# A nanobody against a polymerase nucleotidyl transferase domain

A site made of both helix and strand poses two chemical problems at once. A binder must fit its side chains around those projecting from the helix, while positioning its backbone to hydrogen-bond with the strand. Here that site belonged to a polymerase nucleotidyl transferase domain-containing protein from an Anaerolineales bacterium.

Target sequence, possibly one domain of the protein: MIRQELPKHLEQREHNAIFDCSQRLKVKLANSLVNLQLFGSKARGDFNEDSDIDLLVIIAGLKPPIRWLIYEVAADCSLQYDVLINTHVLDKQRWDEIERHQDTLWREIERDGVPLLDLTPITAQ

Starting nanobody: QVQLQESGGGLVQAGGSLRLSCAASGRTFSSLSAGWFRQAPGKEREFVAAIDPSGSDTNYADSVKGRFTISRDNAKNTVYLQMNSLKPEDTAVYYCAAFKLGEYTFTVAYWGQGTQVTVSS

This is the structural model for those sequences.
């Protein structure tokens, strides 16, 4: 298993926001959370002053309560760390369609995606 | 450049009703989705209700569905939460939020300061 580290170009508050958001989502969603990735300019390092933190969240059996739970976590982390988190929340079946057609989002994830489910925990256990 | 101010909170007996208002400054509010979140002591902030820019698409947490109604008046730059059949479990600070909501995407743009709702038995 290859452990993943967040890109070194991230500011400390961005690093903390992504890590905290990832941990909270893993706990709350457990087996429903199929995939969680950082992508976009913060993953690539070509961001500007207006750039969001883009997260891809793939859920098995996505329903409105689960969707809004994800939004709650992202909103709390955005406020706590003073960052902008833009979540892209998709059902697994919808993601499989995007992958099959190799749509723009799939190509961006394949090119730049940083997996977040295997992040090394901070020593705060 | 959008500032949100909640009002209408207070103390109410169980079974009662309250109407919260969220007044916005700034012309871009009518182009944003808006909603209400709440936070009870010692708990994380949770979603309550959301409404799209046109006012036609609404979403509610299961715990409030059928009791709460979100609406907006874009001419007044205001979003409302009508809360009926209130329960002690509804006791919380209620926060207005303005956010961008796409088919699959969500980003909070602005938060209000919060208004306390206390429901006594």
């Amino acid at each position: 298993m290859i452990r993943q580290e967040l890109p070194k170009h991230l500011e400390q508050r961005e690093h903390n926001a992504i890590f905290d958001c990832s941990q909270r989502l893993k706990v709350k969603l457990a087996n429903s959370l199929v995939n969680l990735q950082l992508f976009g300019s913060k993953a690539r390092g070509d961001f500007n002053e207006d750039s969001d933190i883009d997260l891809l969240v793939i859920i098995a059996g996505l329903k409105p309560p689960i969707r809004w739970l994800i939004y709650e976590v992202a909103a709390d982390c955005s406020l706590q760390y003073d960052v902008l988190i833009n979540t892209h929340v998709l059902d697994k079946q919808r993601w499989d369609e995007i992958e099959r057609h190799q749509d723009t989002l799939w190509r961006e994830i394949e090119r730049d995606g940083v997996p977040l489910l295997d992040l090394t925990p901070i020593t705060a256990q | 450049q959008v500032q949100l101010q909640e009002s209408g909170g207070g103390l109410v007996q169980a079974g009662g009703s309250l109407r919260l208002s969220c007044a916005a400054s700034g012309r871009t509010f009518s182009s944003l989705s808006a909603g209400w979140f709440r936070q009870a002591p010692g708990k994380e902030r949770e979603f309550v209700a959301a409404i799209d820019p046109s006012g036609s698409d609404t979403n509610y947490a299961d715990s409030v569905k059928g009791r709460f109604t979100i609406s907006r008046d874009n001419a007044k730059n205001t979003v409302y939460l009508q809360m009926n059949s209130l329960k002690p479990e509804d006791t919380a600070v209620y926060y207005c939020a303005a956010f961008k909501l796409g088919e699959y995407t969500f980003t909070v743009a602005y938060w209000g300061q919060g208004t306390q709702v206390t429901v006594s038995s």

All structures and binding outcomes were computational predictions, and none was measured. Residues were numbered sequentially along each chain, without an antibody numbering scheme.

In the starting model, the binder's CDR3 loop paired with the target backbone at T87 and V89 and covered the target's helical residues W68, Y71 and A75. CDR2 also met W68, while the framework reached target K28, W68, E72, A75 and L79. Each variant was made from, and compared with, the best design so far, called the incumbent.

## The base of CDR3

The change A109L enlarged a CDR3 alanine that had no persistent contact with the target. It was predicted to boost binding, and the variant became the incumbent. The leucine made no persistent contact either, so the contacts did not explain the gain, although it may have helped support the loop.

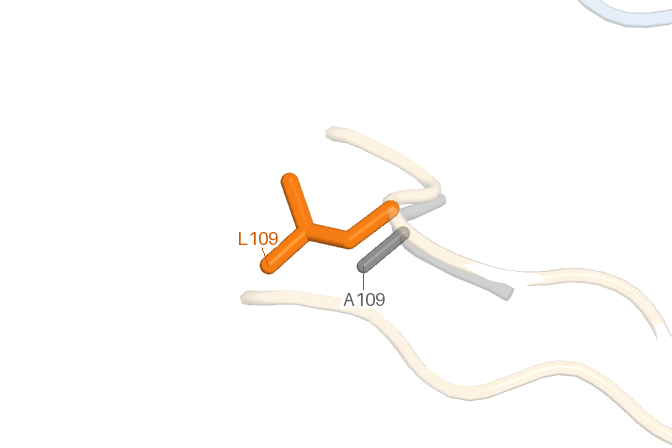
The binder change A109L, with no target residue near enough to draw; close-ups show the old side chain in gray, the new in orange and any target residues in blue. Only one of the repeated predictions is pictured each time, with dashes for its possible hydrogen bonds; the discussion ignores those that don't recur across predictions.

## CDR1 and the strand-facing part of CDR3

The next variant combined L32Y, at a CDR1 position without lasting target contact, with T105G, at a threonine that lay against target H88. Together they were predicted to diminish binding greatly, and no reliable bound arrangement emerged. Glycine may have removed packing and loosened the loop, but neither change was tested alone.

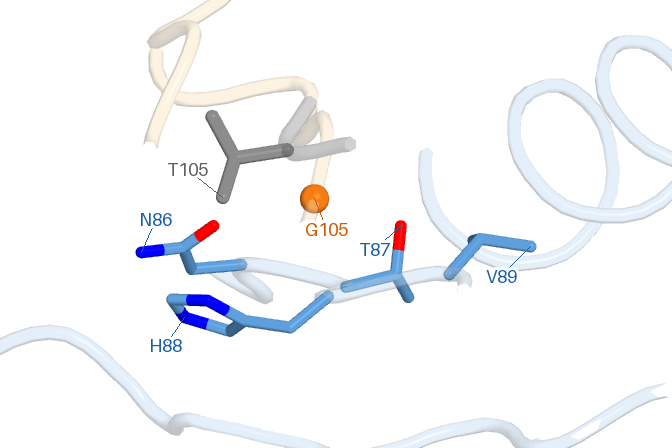
The binder change T105G beside target N86, T87, H88 and V89.

F106M replaced a ring that touched target W68, Y71 and A75, on a residue that also hydrogen-bonded through its backbone to target T87. Predicted binding diminished sharply. The complex could not be modelled with confidence, which suggested that a flexible hydrophobic chain was a poor substitute for the flat phenyl ring.

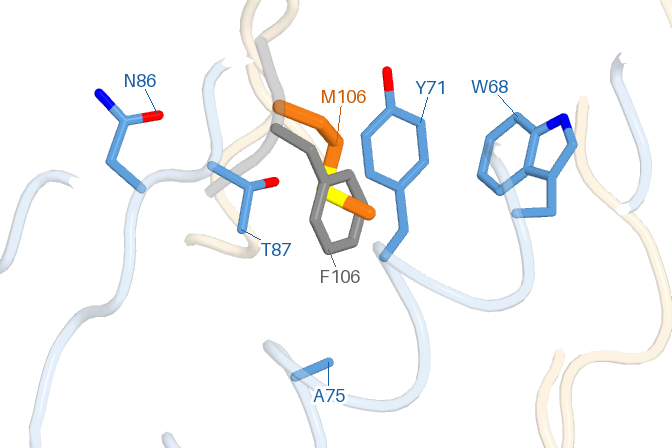
The binder change F106M among target W68, Y71, A75 and T87.

## Around target W68

In CDR2, A50M lengthened an alanine that rested on target W68. This was predicted to diminish binding. Methionine still touched W68, but binder F99 no longer did, so the longer chain probably crowded a surface shared by several binder residues.

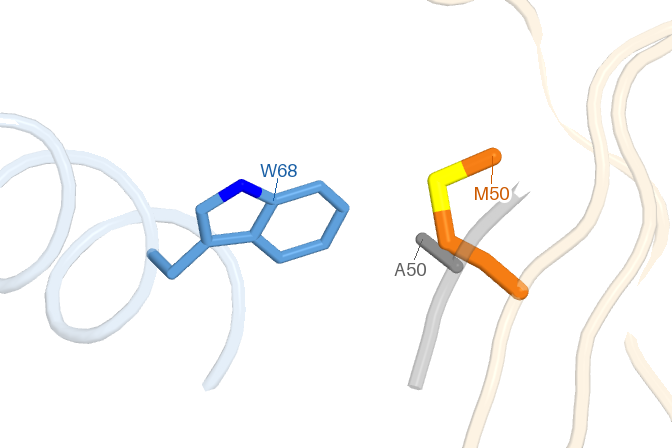
The binder change A50M next to target W68.

L101F put an aromatic ring in place of a CDR3 leucine that contacted target W68 and Y71. Modelled binding diminished. Phenylalanine kept both partners, but binder N59 and F99 lost target W68, and binder F106 lost target A75. The ring apparently found room at its neighbours' expense.

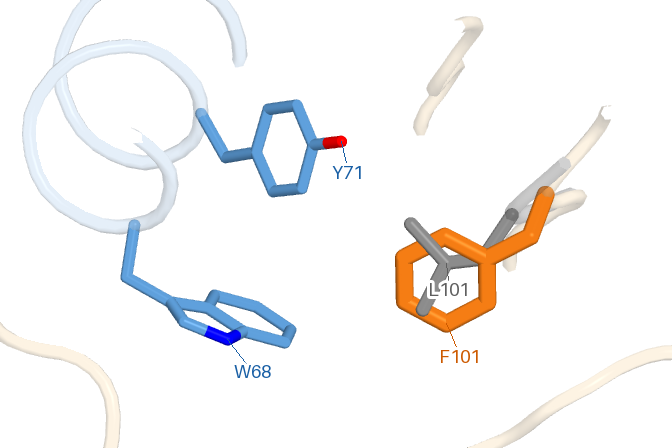
The binder change L101F with target W68 and Y71.

## Between helix and strand

F106T placed a small polar residue where phenylalanine had met target W68, Y71 and A75. It was predicted to diminish binding severely, and the binder's placement became uncertain. Threonine was probably too short to reach the helix from a backbone paired with the strand.

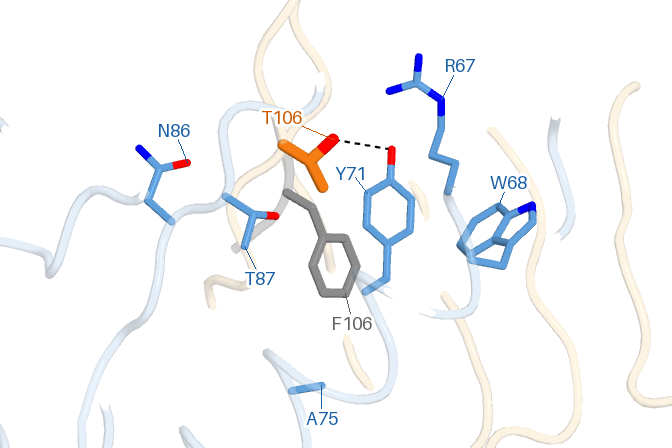
The binder change F106T near target R67, W68, Y71, A75 and T87.

F106V exchanged the same helix-facing ring for a branched hydrocarbon. A large loss of binding was predicted, with no dependable model of the complex. Valine resembles threonine in shape but lacks its hydroxyl, so polarity alone seemed unlikely to explain the threonine result.

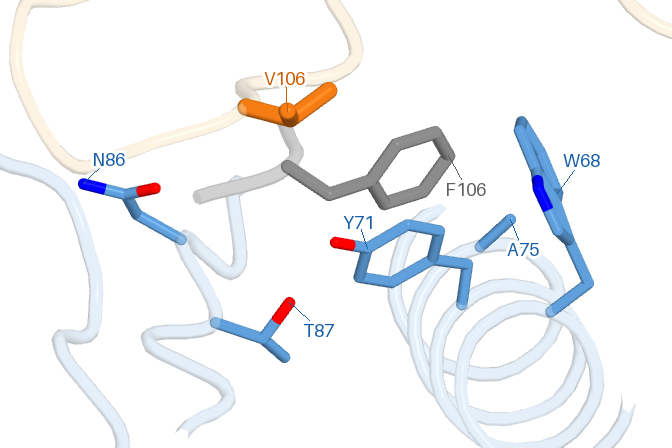
The binder change F106V, overlaid on the incumbent's pose, with target W68, Y71, A75 and T87.

Y104L and F106L came together. Binder Y104 had touched target H88 and L90 and shared a backbone hydrogen bond with V89, while binder F106 linked the helix to target T87. The pair was predicted to diminish binding greatly. No trustworthy contacts could be assigned, and this variant alone could not separate the two changes.

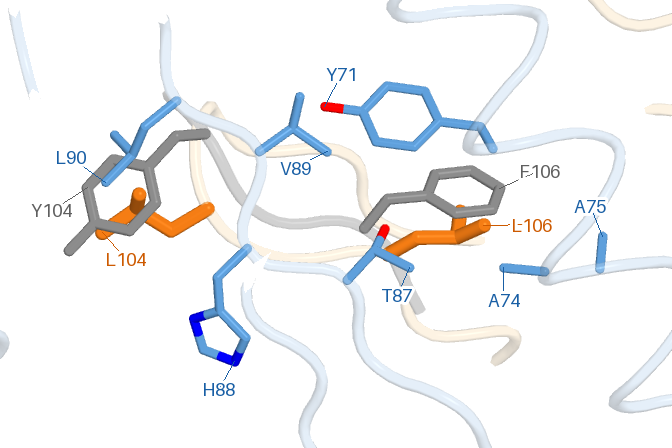
The binder changes Y104L and F106L with target Y71, A75, T87, H88, V89 and L90.

F106L was then made alone, replacing the ring against target W68, Y71 and A75. Predicted binding again fell steeply, and the bound arrangement was unresolved. This change was therefore sufficient for a large loss, leaving the effect of Y104L unknown. Even a sizeable hydrophobic side chain apparently could not reproduce the ring's fit.

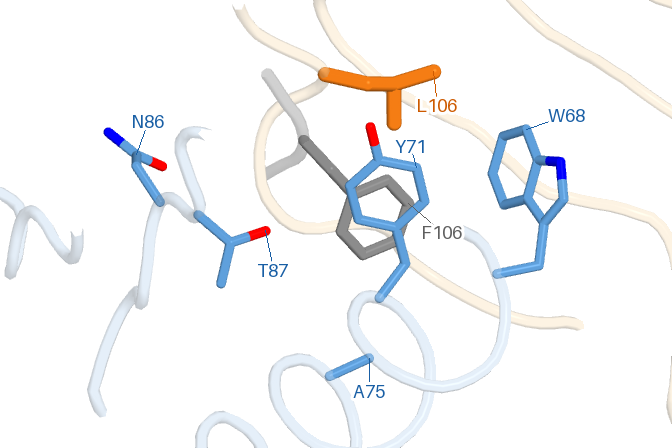
The binder change F106L amid target W68, Y71, A75 and T87.

## Along target N86 and A75

T107L replaced a threonine that both hydrogen-bonded to and leaned against target N86. Predicted binding was essentially unchanged, and the incumbent stayed. Leucine gave up the hydrogen bond but touched target L84 as well as N86, so added hydrophobic contact may have offset the polar loss.

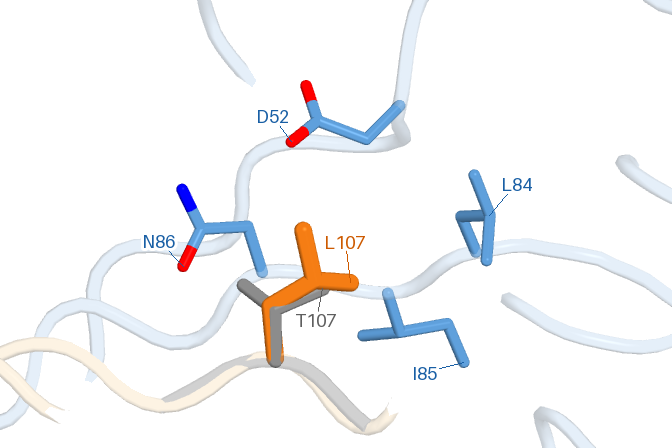
The binder change T107L beside target D52, L84, I85 and N86.

V108W substituted tryptophan for a valine that sat against target A75. The change was predicted to diminish binding heavily. Tryptophan still reached A75, but binder F106 and W111 both lost contact with it. The broad, rigid indole probably wedged its neighbours away from the helix.

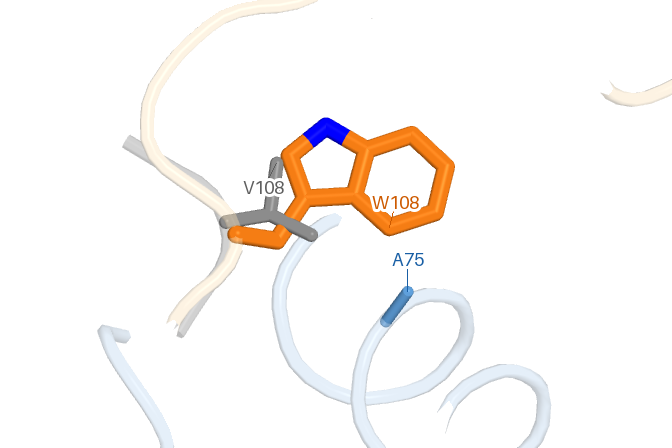
The binder change V108W at target A75.

F106E introduced a carboxylate where the ring had contacted target W68, Y71 and A75. Computed binding diminished drastically, and the binder could not be placed reliably. Besides losing the ring, this variant would likely have paid to strip water from a charge in largely nonpolar surroundings.

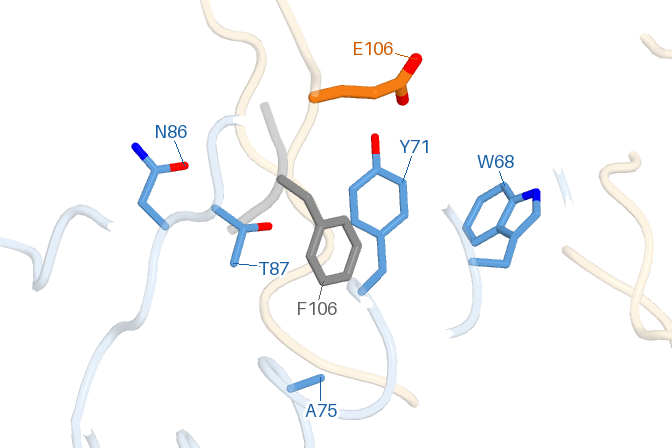
The binder change F106E with target W68, Y71, A75 and T87.

## From target R94 to Y71

One variant paired E103D, at a glutamate that formed a salt bridge with target R94, and V108M, at the valine on target A75. It was predicted to boost binding and became the incumbent, retaining A109L. Aspartate kept the salt bridge and methionine kept the A75 contact, although binder N59 lost target W68 and binder F106 lost A75. The contacts thus offered no clear explanation. A shorter acid might have been easier to hold in place, and methionine might have flexed where tryptophan could not, but neither change could be credited alone.

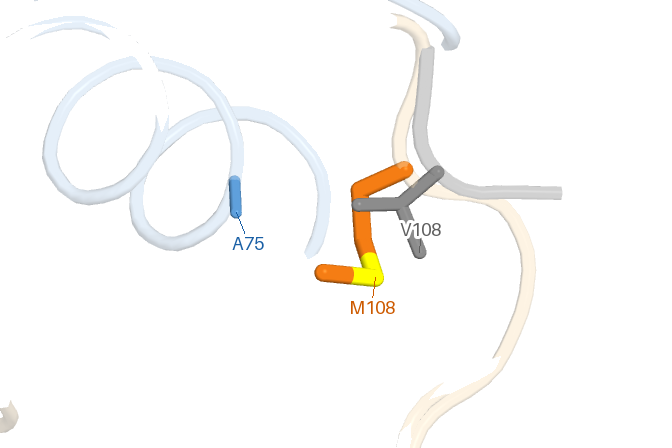
The binder change V108M at target A75.

On this new incumbent, Y104I replaced the tyrosine that lay against target H88 and L90 and paired with the backbone of V89. It was predicted to boost binding and was carried forward. Isoleucine kept the V89 hydrogen bond and the L90 contact while releasing H88, and binder F106 regained target A75. Beta-branched residues favor extended backbones, so isoleucine may have settled the loop along the strand.

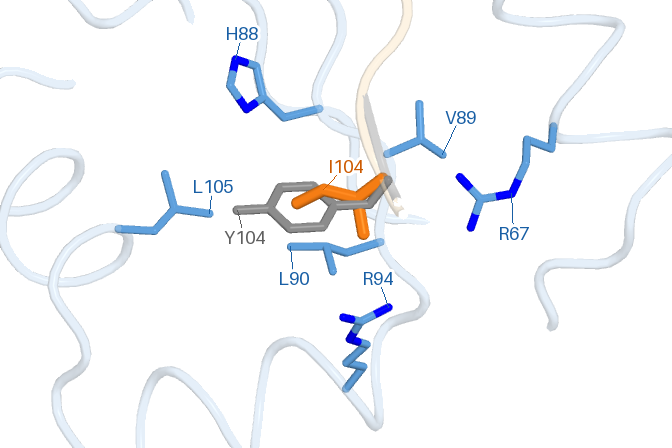
The binder change Y104I near target R67, H88, V89, L90, R94 and L105.

F106Y added a hydroxyl to the phenylalanine, which now touched target Y71 and A75 and remained hydrogen-bonded to T87. This was predicted to diminish binding greatly, and no credible bound structure resulted. Aromatic character was apparently not enough: the site may have lacked room or a hydrogen-bond partner for the hydroxyl.

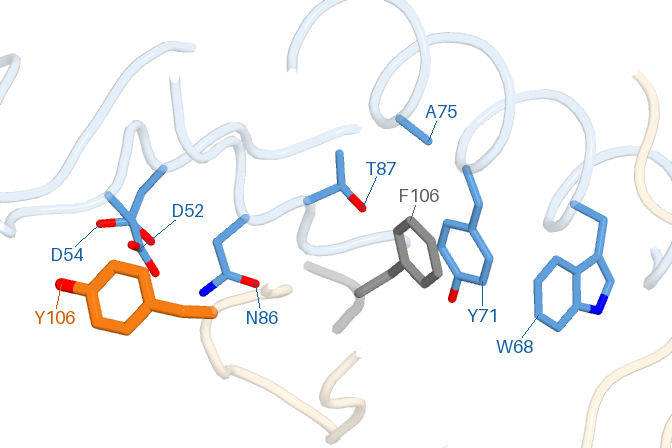
The binder change F106Y, overlaid on the incumbent's pose, with target D52, D54, W68, Y71, A75 and T87.

## The whole interface

The best design carried E103D, Y104I, V108M and A109L. Together these changes were predicted to boost binding greatly over the start, and the interface was modelled with confidence.

Final nanobody: QVQLQESGGGLVQAGGSLRLSCAASGRTFSSLSAGWFRQAPGKEREFVAAIDPSGSDTNYADSVKGRFTISRDNAKNTVYLQMNSLKPEDTAVYYCAAFKLGDITFTMLYWGQGTQVTVSS

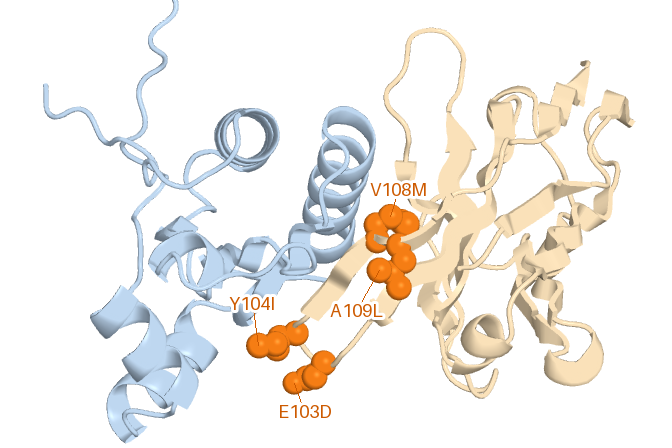
The final complex, with the target in pale blue, the binder in pale orange and the side chains that differ from the start as orange spheres.

Above all, the predictions favored phenylalanine at binder position 106, with its ring against target Y71 and A75 and its backbone bonded to T87. Every replacement tried, whether aliphatic, polar, charged or aromatic, greatly diminished predicted binding. Along the strand, they favored isoleucine over tyrosine at binder 104 and accepted threonine or leucine at 107. They also favored aspartate at binder 103, facing target R94, in combination with methionine at 108, facing target A75, as well as leucine at 109 despite its lack of direct contact.

The binder's framework contacts, left untested, completed the modelled interface: F37 and F47 on target E72, E44 paired with target K28, and W111 on target L79. The predictions argued against extra bulk at binder 50 and 101 around target W68, against tryptophan at 108, and against combining L32Y with T105G. On this helix, a larger side chain could keep its own contacts and still cost its neighbours theirs.